User: The target is a copper chaperone from Bacteroidota.

Target sequence: MNTQATLPATERFRFTTTGITCGGCANSVRTILGRLPGVLHVQVDVAGHSAEVEVERGSITREELAAALKPSGYALIPANA

Starting minibinder: MDKEKLKKFGEEHLGDDADIFYDFIFGENDEEAEENIEDFADDPEKSANNLIIIFGDSVDDPEEIRRKFIDLLKDVKS

Expert: Every structure and binding outcome here is a computational prediction, not an assay measurement.

User: Binder Leu6 has no steady target contact, while Phe24 lies against target Ser28 and Thr31 and makes a backbone hydrogen bond to Asn27. Does the L6F/F24W mutant show enhanced affinity over the starting design?

Expert: Yes, predicted affinity is enhanced, making this the template for further mutations. Trp24 keeps those contacts and adds a hydrogen bond to target Ser28. Its indole NH, which phenylalanine lacks, may explain the gain, though Phe6 could contribute indirectly.

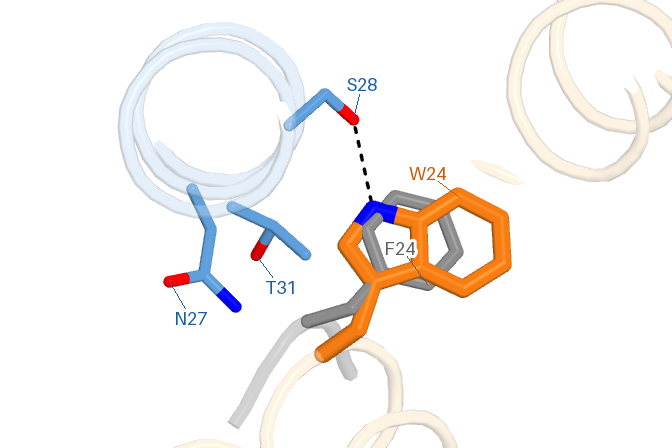
F24W beside target Asn27, Ser28 and Thr31, with the old side chain gray, the new one orange and target residues blue. Here and below, any dashes link polar atoms that lie close in one sampled model; a bond that most other predictions lack is treated as absent in the text.

User: Binder Ile20 touches target Arg35, Trp24 bonds to target Ser28, and Glu35 has no steady partner. Would I20E/W24F/E35R disrupt binding?

Expert: Yes, predicted binding weakens, so the template stays. Phe24 loses the target Ser28 bond and Thr31 contact. Glu20 forms a salt bridge with target Arg35, but binder Asp17 loses its own, probably leaving little compensation.

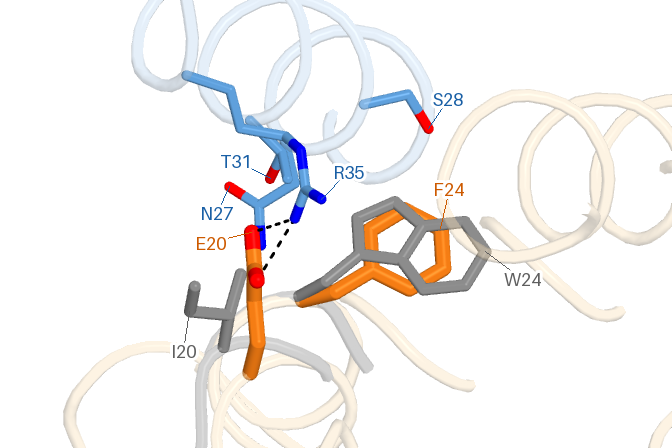
W24F and I20E with target Asn27, Ser28, Thr31 and Arg35.

User: Binder Ile20 and, faintly, Phe55 touch target Arg35; Phe40 meets target Gly24; Ile54 covers target Thr31 and Ile32. Can you tell me whether I20V/F40A/I54N/F55L damages the interface?

Expert: Yes, binding likely suffers greatly, and no reliable bound arrangement emerges. Shrinking hydrophobic side chains and making position 54 polar may remove too much packing.

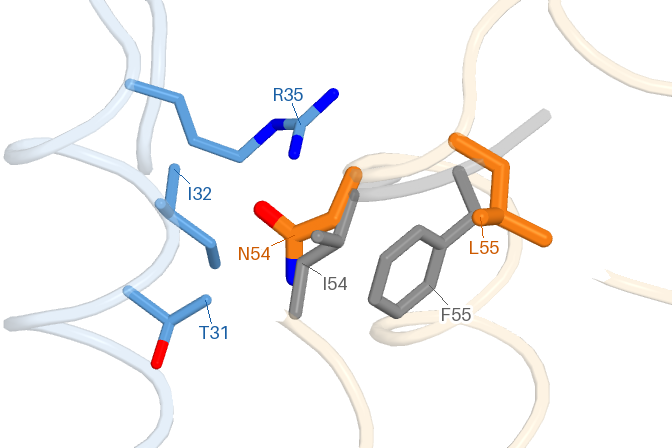
I54N and F55L, overlaid on the template's pose, with target Thr31, Ile32 and Arg35.

User: Binder Asp39 contacts target Cys22 and Gly24, and Ile53 contacts target Ile32, Pro71 and Ser72, beside binder Ile54 and Phe55. Tighter or looser binding after D39E/I53W/I54Q/F55S?

Expert: Much looser, as predicted, with the binder's placement uncertain. Polar residues at 54 and 55 and a bulky one at 53 plausibly spoil helix 4's hydrophobic face.

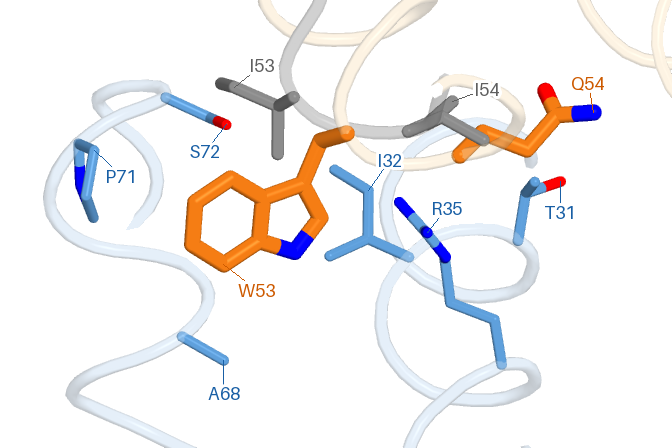
I53W and I54Q among target Thr31, Ile32, Pro71 and Ser72.

User: Binder Asp23 makes a backbone hydrogen bond to target Asn27, Ile20 touches target Arg35, and Asp39 bonds to target Gly24's backbone. Predict the direction in which I20M/D23E/D39L shifts affinity.

Expert: Downward; affinity likely drops. The new contacts are uncertain, but leucine's side chain cannot accept Asp39's hydrogen bond, which may contribute.

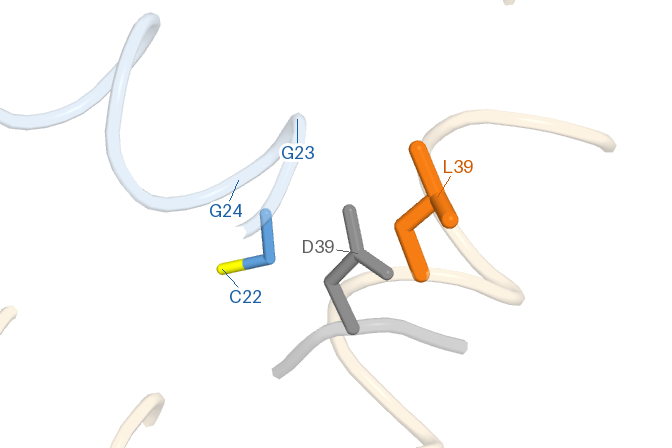
D39L beside target Cys22, Gly23 and Gly24.

User: Binder Glu32 pairs with target Arg30, Glu35 is free, and Phe55 and Ser58 graze target Arg35. Does E32D/E35D/F55L/S58L show enhanced affinity over the template?

Expert: No, predicted affinity is comparable, and the template stays. Of the new residues, only Leu58 brushes the target. Binder Glu28 takes over the salt bridge to target Arg30, perhaps offsetting its loss at 32.

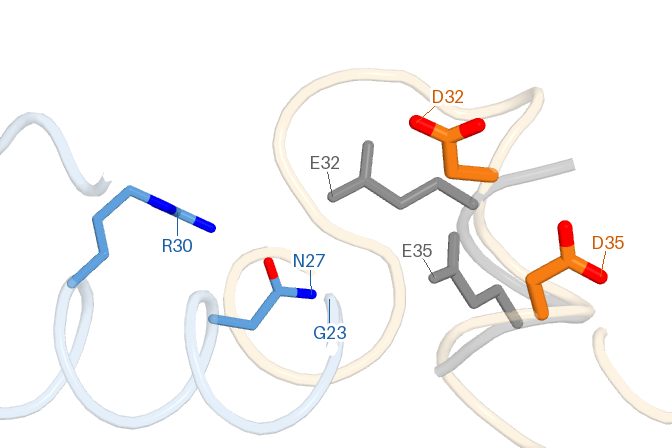
E32D and E35D with target Gly23, Asn27 and Arg30.

User: Binder Gly27 skims target Asn27, Glu32 pairs with target Arg30, and Ile54 covers target Thr31 and Ile32. Would G27N/E32V/I54E disrupt binding?

Expert: Yes, predicted binding is severely disrupted, with no dependable pose. A charge against the target's hydrophobic Ile32 is a likely culprit.

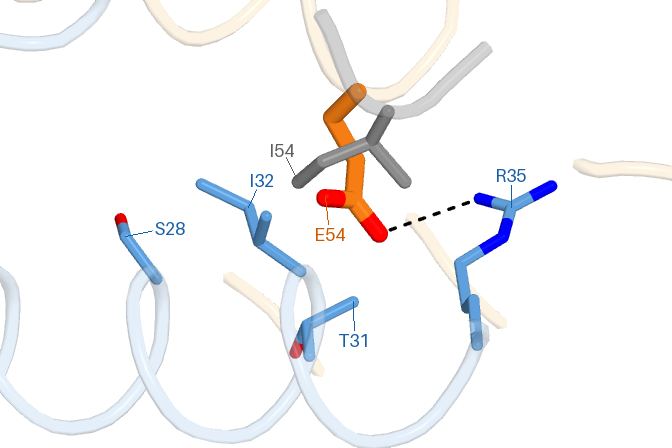
I54E with target Ser28, Thr31, Ile32 and Arg35.

User: Binder Glu35 is free, Asn50 bonds to target Ser72, and Ile53 rests on target Ile32, Pro71 and Ser72. Does E35S/N50D/I53Y damage the interface?

Expert: No, it likely benefits binding and becomes the template. Ser35 stays free and Asp50 keeps the bond. Tyr53 lies against target Ile32 and Pro71 and hydrogen-bonds to Ala68's backbone. A ring tipped with a hydroxyl seems suited to this hydrophobic patch with a polar rim, though its contribution is not isolated.

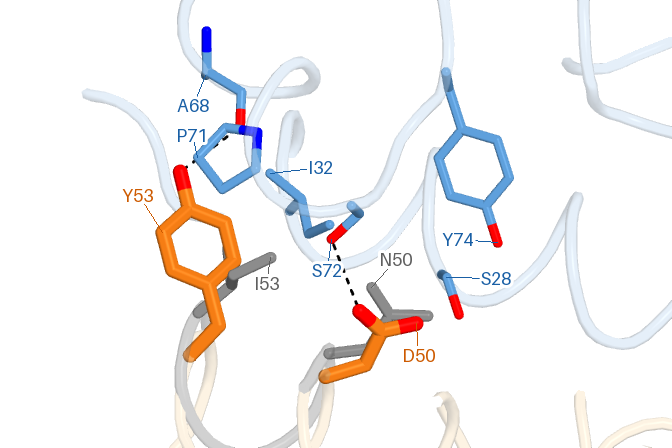
I53Y and N50D with target Ile32, Ala68, Pro71 and Ser72.

User: Binder Asp23 now grazes target Asn27, while Asp39 bonds to the target backbone at Gly23 and Gly24, and Tyr53 does so at Ala68. Tighter or looser after D23P/D39H/Y53F?

Expert: Far looser in the prediction. Pro23 gains a backbone bond to target Asn27, but His39 and Phe53, though still touching the target, lose their hydrogen bonds. Packing apparently cannot replace them, and proline may also strain helix 2.

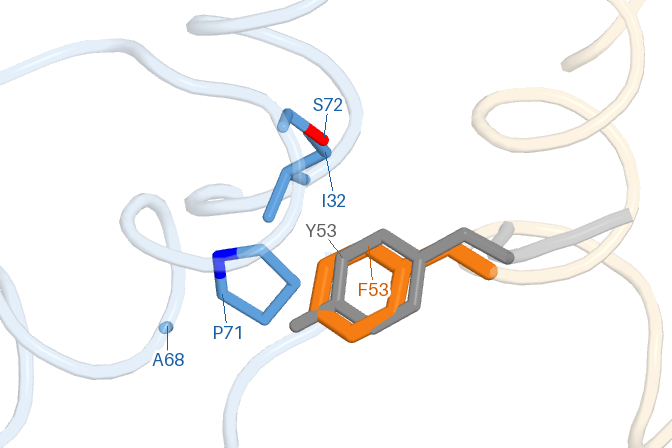
Y53F with target Ile32, Ala68, Pro71 and Ser72.

User: Binder Asp2 and Lys3 make no lasting target contact. Which way does D2S/K3L shift affinity?

Expert: Neither way; affinity is likely unchanged, so the template stays. Both replacements remain off the interface, which probably explains it.

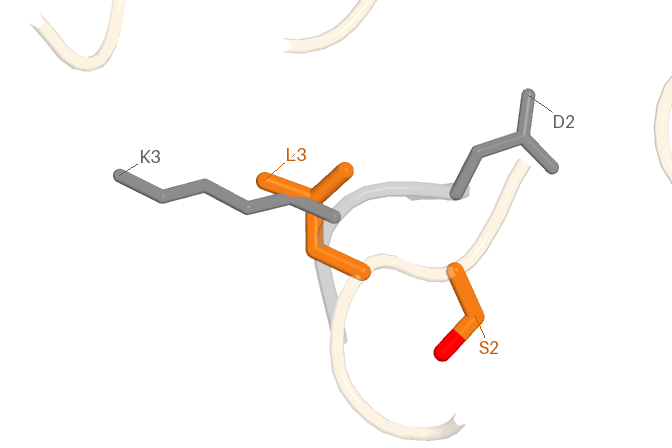
D2S and K3L, with no target residue close enough to draw.

User: Binder Ile20 touches target Arg35, Asp23 and Phe26 skim target Asn27, and Ile54 covers target Thr31 and Ile32, with a backbone bond to Arg35. Does I20F/D23N/F26D/I54W enhance affinity?

Expert: No, predicted affinity is greatly diminished. Phe20 keeps its contact, Asn23 stays marginal and Asp26 has none. Trp54 bonds to target Ser72 but leaves Thr31 and Arg35, while binder Tyr53 loses target Ile32, suggesting crowding.

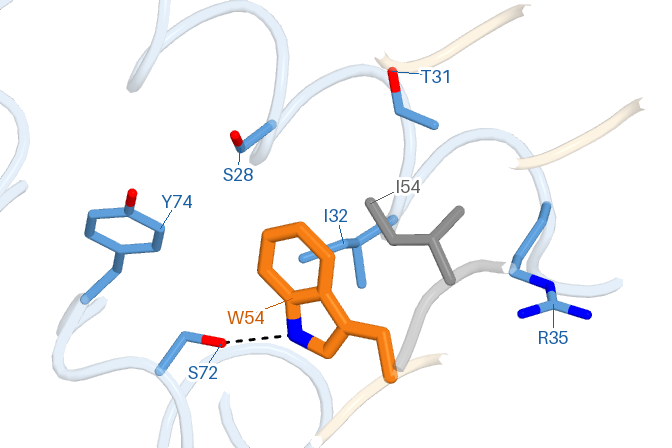
I54W with target Thr31, Ile32, Arg35 and Ser72.

User: Binder Glu28 forms a salt bridge with target Arg30; binder Asp2, Lys7 and Ile65 lie off the interface. Would D2S/K7I/E28P/I65T disrupt binding?

Expert: No, it enhances predicted binding and becomes the template. Pro28 rests against target Arg30 without the salt bridge, and the others remain out of contact. Proline may stiffen the loop, but the contacts do not explain the gain.

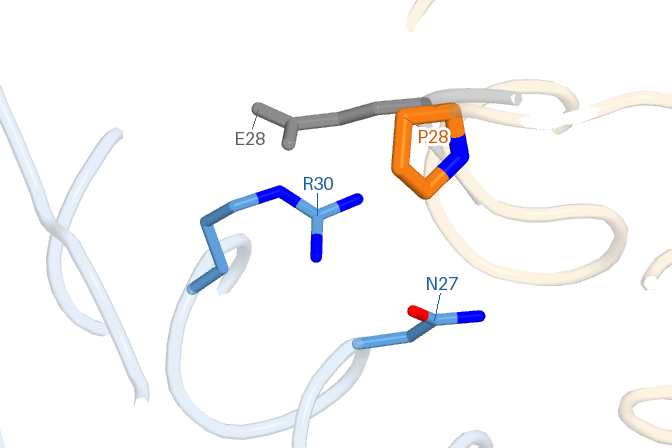
E28P beside target Asn27 and Arg30.

User: Binder Trp24 engages target Asn27, Ser28 and Thr31, Asp23 and Ile25 brush target Asn27, and Phe55 leans on target Arg35. Can you tell me whether D23E/W24T/I25N/F55H damages the interface?

Expert: Yes, binding likely suffers badly, and no trustworthy pose remains. Threonine is probably too small to replace the indole, and Asn25 may unsettle the binder's fold.

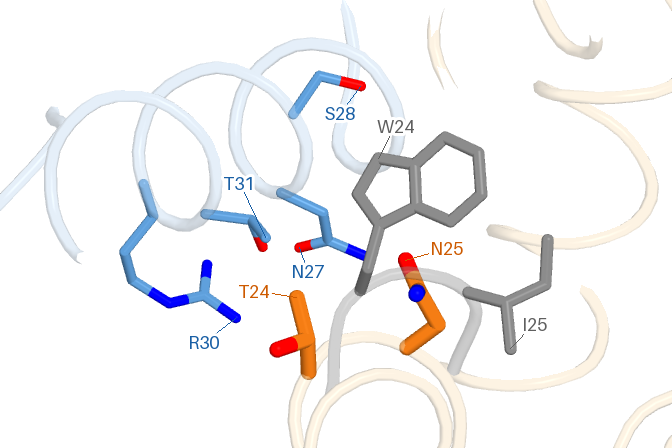
W24T and I25N, overlaid on the template's pose, with target Asn27, Ser28, Arg30 and Thr31.

User: Binder Asp39 holds target Cys22, Gly23 and Gly24, while Ile54 and Phe55 together cover target Thr31, Ile32 and Arg35. Tighter or looser after D39E/I54V/F55V?

Expert: Much looser binding is expected. Glu39 preserves its contacts, but Val54 retains only target Thr31, and Val55 disengages. Binder Asp17 and Ile20 also lose target Arg35. The valines appear too short for this surface.

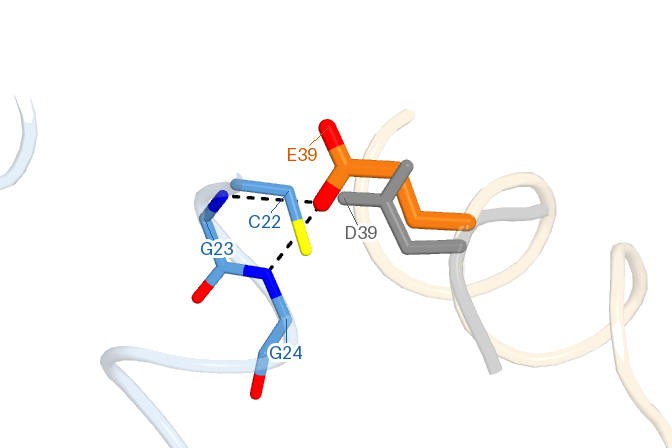
D39E beside target Cys22, Gly23 and Gly24.

User: Binder Lys3, Asp16, Tyr22 and Asp42 have no steady target partners. Predict how K3L/D16K/Y22D/D42N shifts affinity.

Expert: Upward; affinity likely rises, and this becomes the template. None of the replacements engages the target, so contacts offer no explanation. Charge distribution or binder stability might be involved.

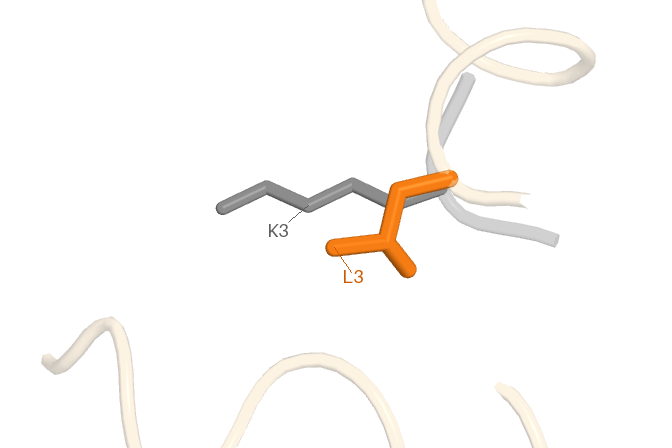
K3L, with no target residue near enough to show.

User: Binder Met1, Leu51 and Asp60 also lack steady contacts. Does M1P/L51F/D60K show enhanced affinity?

Expert: No, computed affinity is comparable, and the template stays. The new residues remain off the interface. Binder Phe55 loses its packing against target Arg35, suggesting that contact is dispensable.

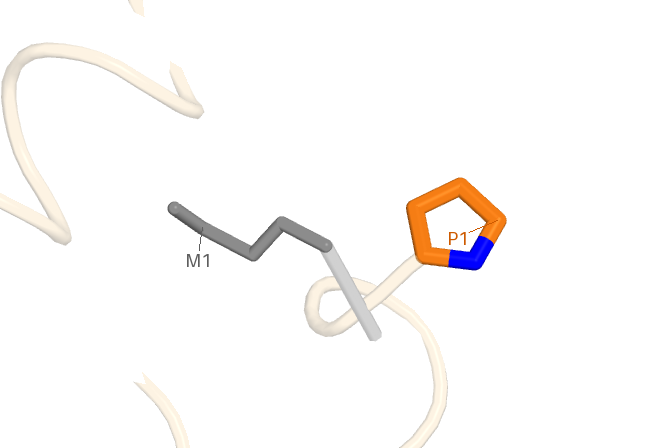
M1P, with no target residue in drawing range.

User: Binder Gly27 skims target Asn27, Phe40 meets target Gly24, Lys46 bonds to target Tyr74 and Ser72's backbone, and Asp50 bonds to target Ser72. Would G27L/F40L/K46Q/D50N disrupt binding?

Expert: Yes, modelled binding is heavily disrupted. Both leucines touch the same partners, and Asn50 adds bonds to target Ser28 and Tyr74. However, Gln46 loses target Tyr74, and binder Asp39 loses its target Cys22 contact and Gly24 bond. The charges at 46 and 50 may matter more than extra hydrogen bonds.

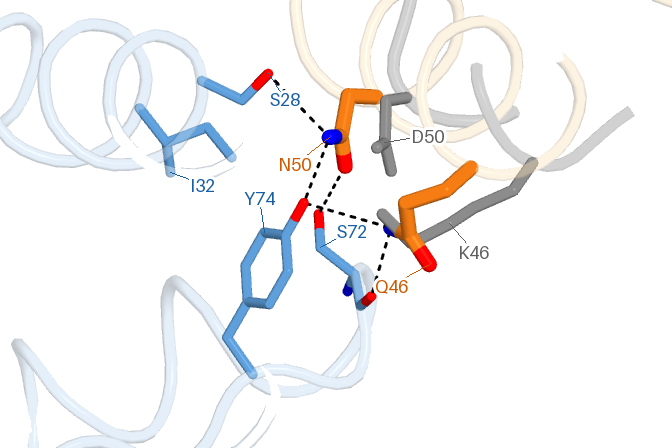
D50N and K46Q with target Ser28, Ile32, Ser72 and Tyr74.

User: Binder Trp24, Asp50 and Tyr53 bond to target Ser28, Ser72 and Ala68, respectively. Does W24H/D50S/Y53T damage the interface?

Expert: Yes, binding likely suffers severely, with no convincing placement. Shrinking both large aromatics probably sacrifices packing and hydrogen-bonding reach together.

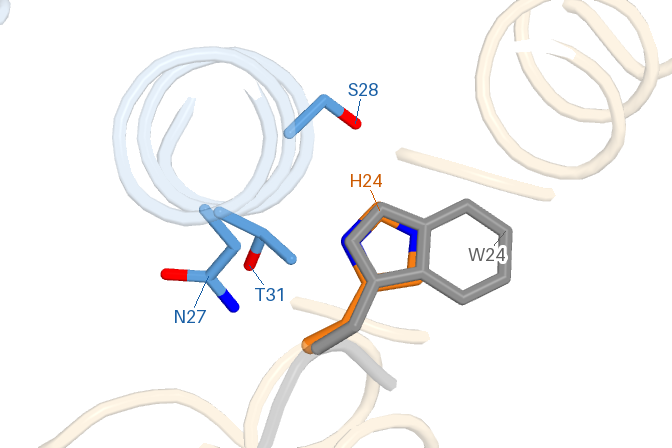
W24H beside target Asn27, Ser28 and Thr31.

User: Binder Lys46 bonds to target Ser72 and Tyr74, Asp50 to target Ser72, and Phe55 touches target Arg35. Tighter or looser after K46F/D50N/F55W?

Expert: Far looser, by prediction. Phe46 and Asn50 touch the same residues without hydrogen bonds, and Trp55 moves to target Thr31. Losing those polar links may contribute.

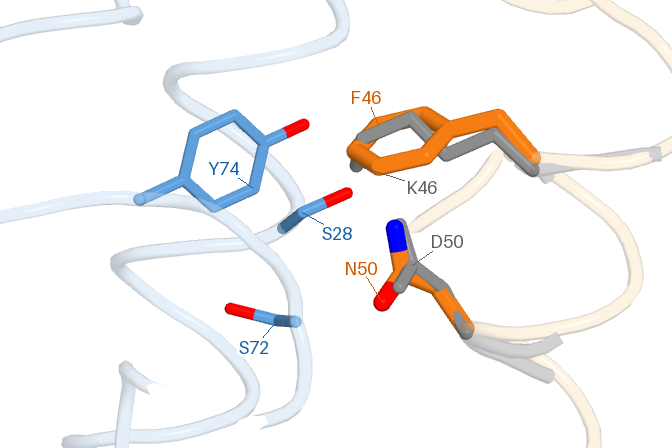
K46F and D50N with target Ser28, Ser72 and Tyr74.

User: Which design is best overall?

Expert: The template carrying D2S, K3L, L6F, K7I, D16K, Y22D, F24W, E28P, E35S, D42N, N50D, I53Y and I65T. It is predicted to bind far better than the start, with a confidently modelled interface.

Its sequence: MSLEKFIKFGEEHLGKDADIFDDWIFGPNDEEAESNIEDFANDPEKSANDLIYIFGDSVDDPEETRRKFIDLLKDVKS

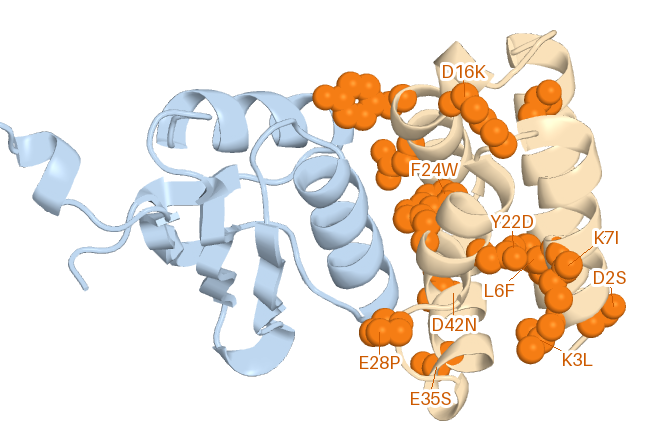
The final complex, with the target pale blue, the binder pale orange and side chains that differ from the start as orange spheres.

User: What does this target want from a binder?

Expert: The predictions favor large aromatics that also hydrogen-bond: Trp24 against target Asn27, Ser28 and Thr31, and Tyr53 across target Ile32 and Pro71, reaching Ala68's backbone. They also favor a medium-sized hydrophobic residue, Ile54, over target Thr31 and Ile32.

Around these, they favor Asp39 at the backbone of target Gly23 and Gly24, with binder Phe40 alongside, and charged Lys46 and Asp50 near target Ser72 and Tyr74. At the edges, binder Asp17, Ile20 and Phe55 meet target Arg35, and binder Pro28 meets target Arg30, where contacts look more flexible.

They disfavor shrinking binder positions 24 or 53, removing Tyr53's hydroxyl, making 54 polar, smaller or much bulkier, replacing Asp39, and neutralizing 46 and 50. Because the mutations come in groups, each of these preferences remains an inference.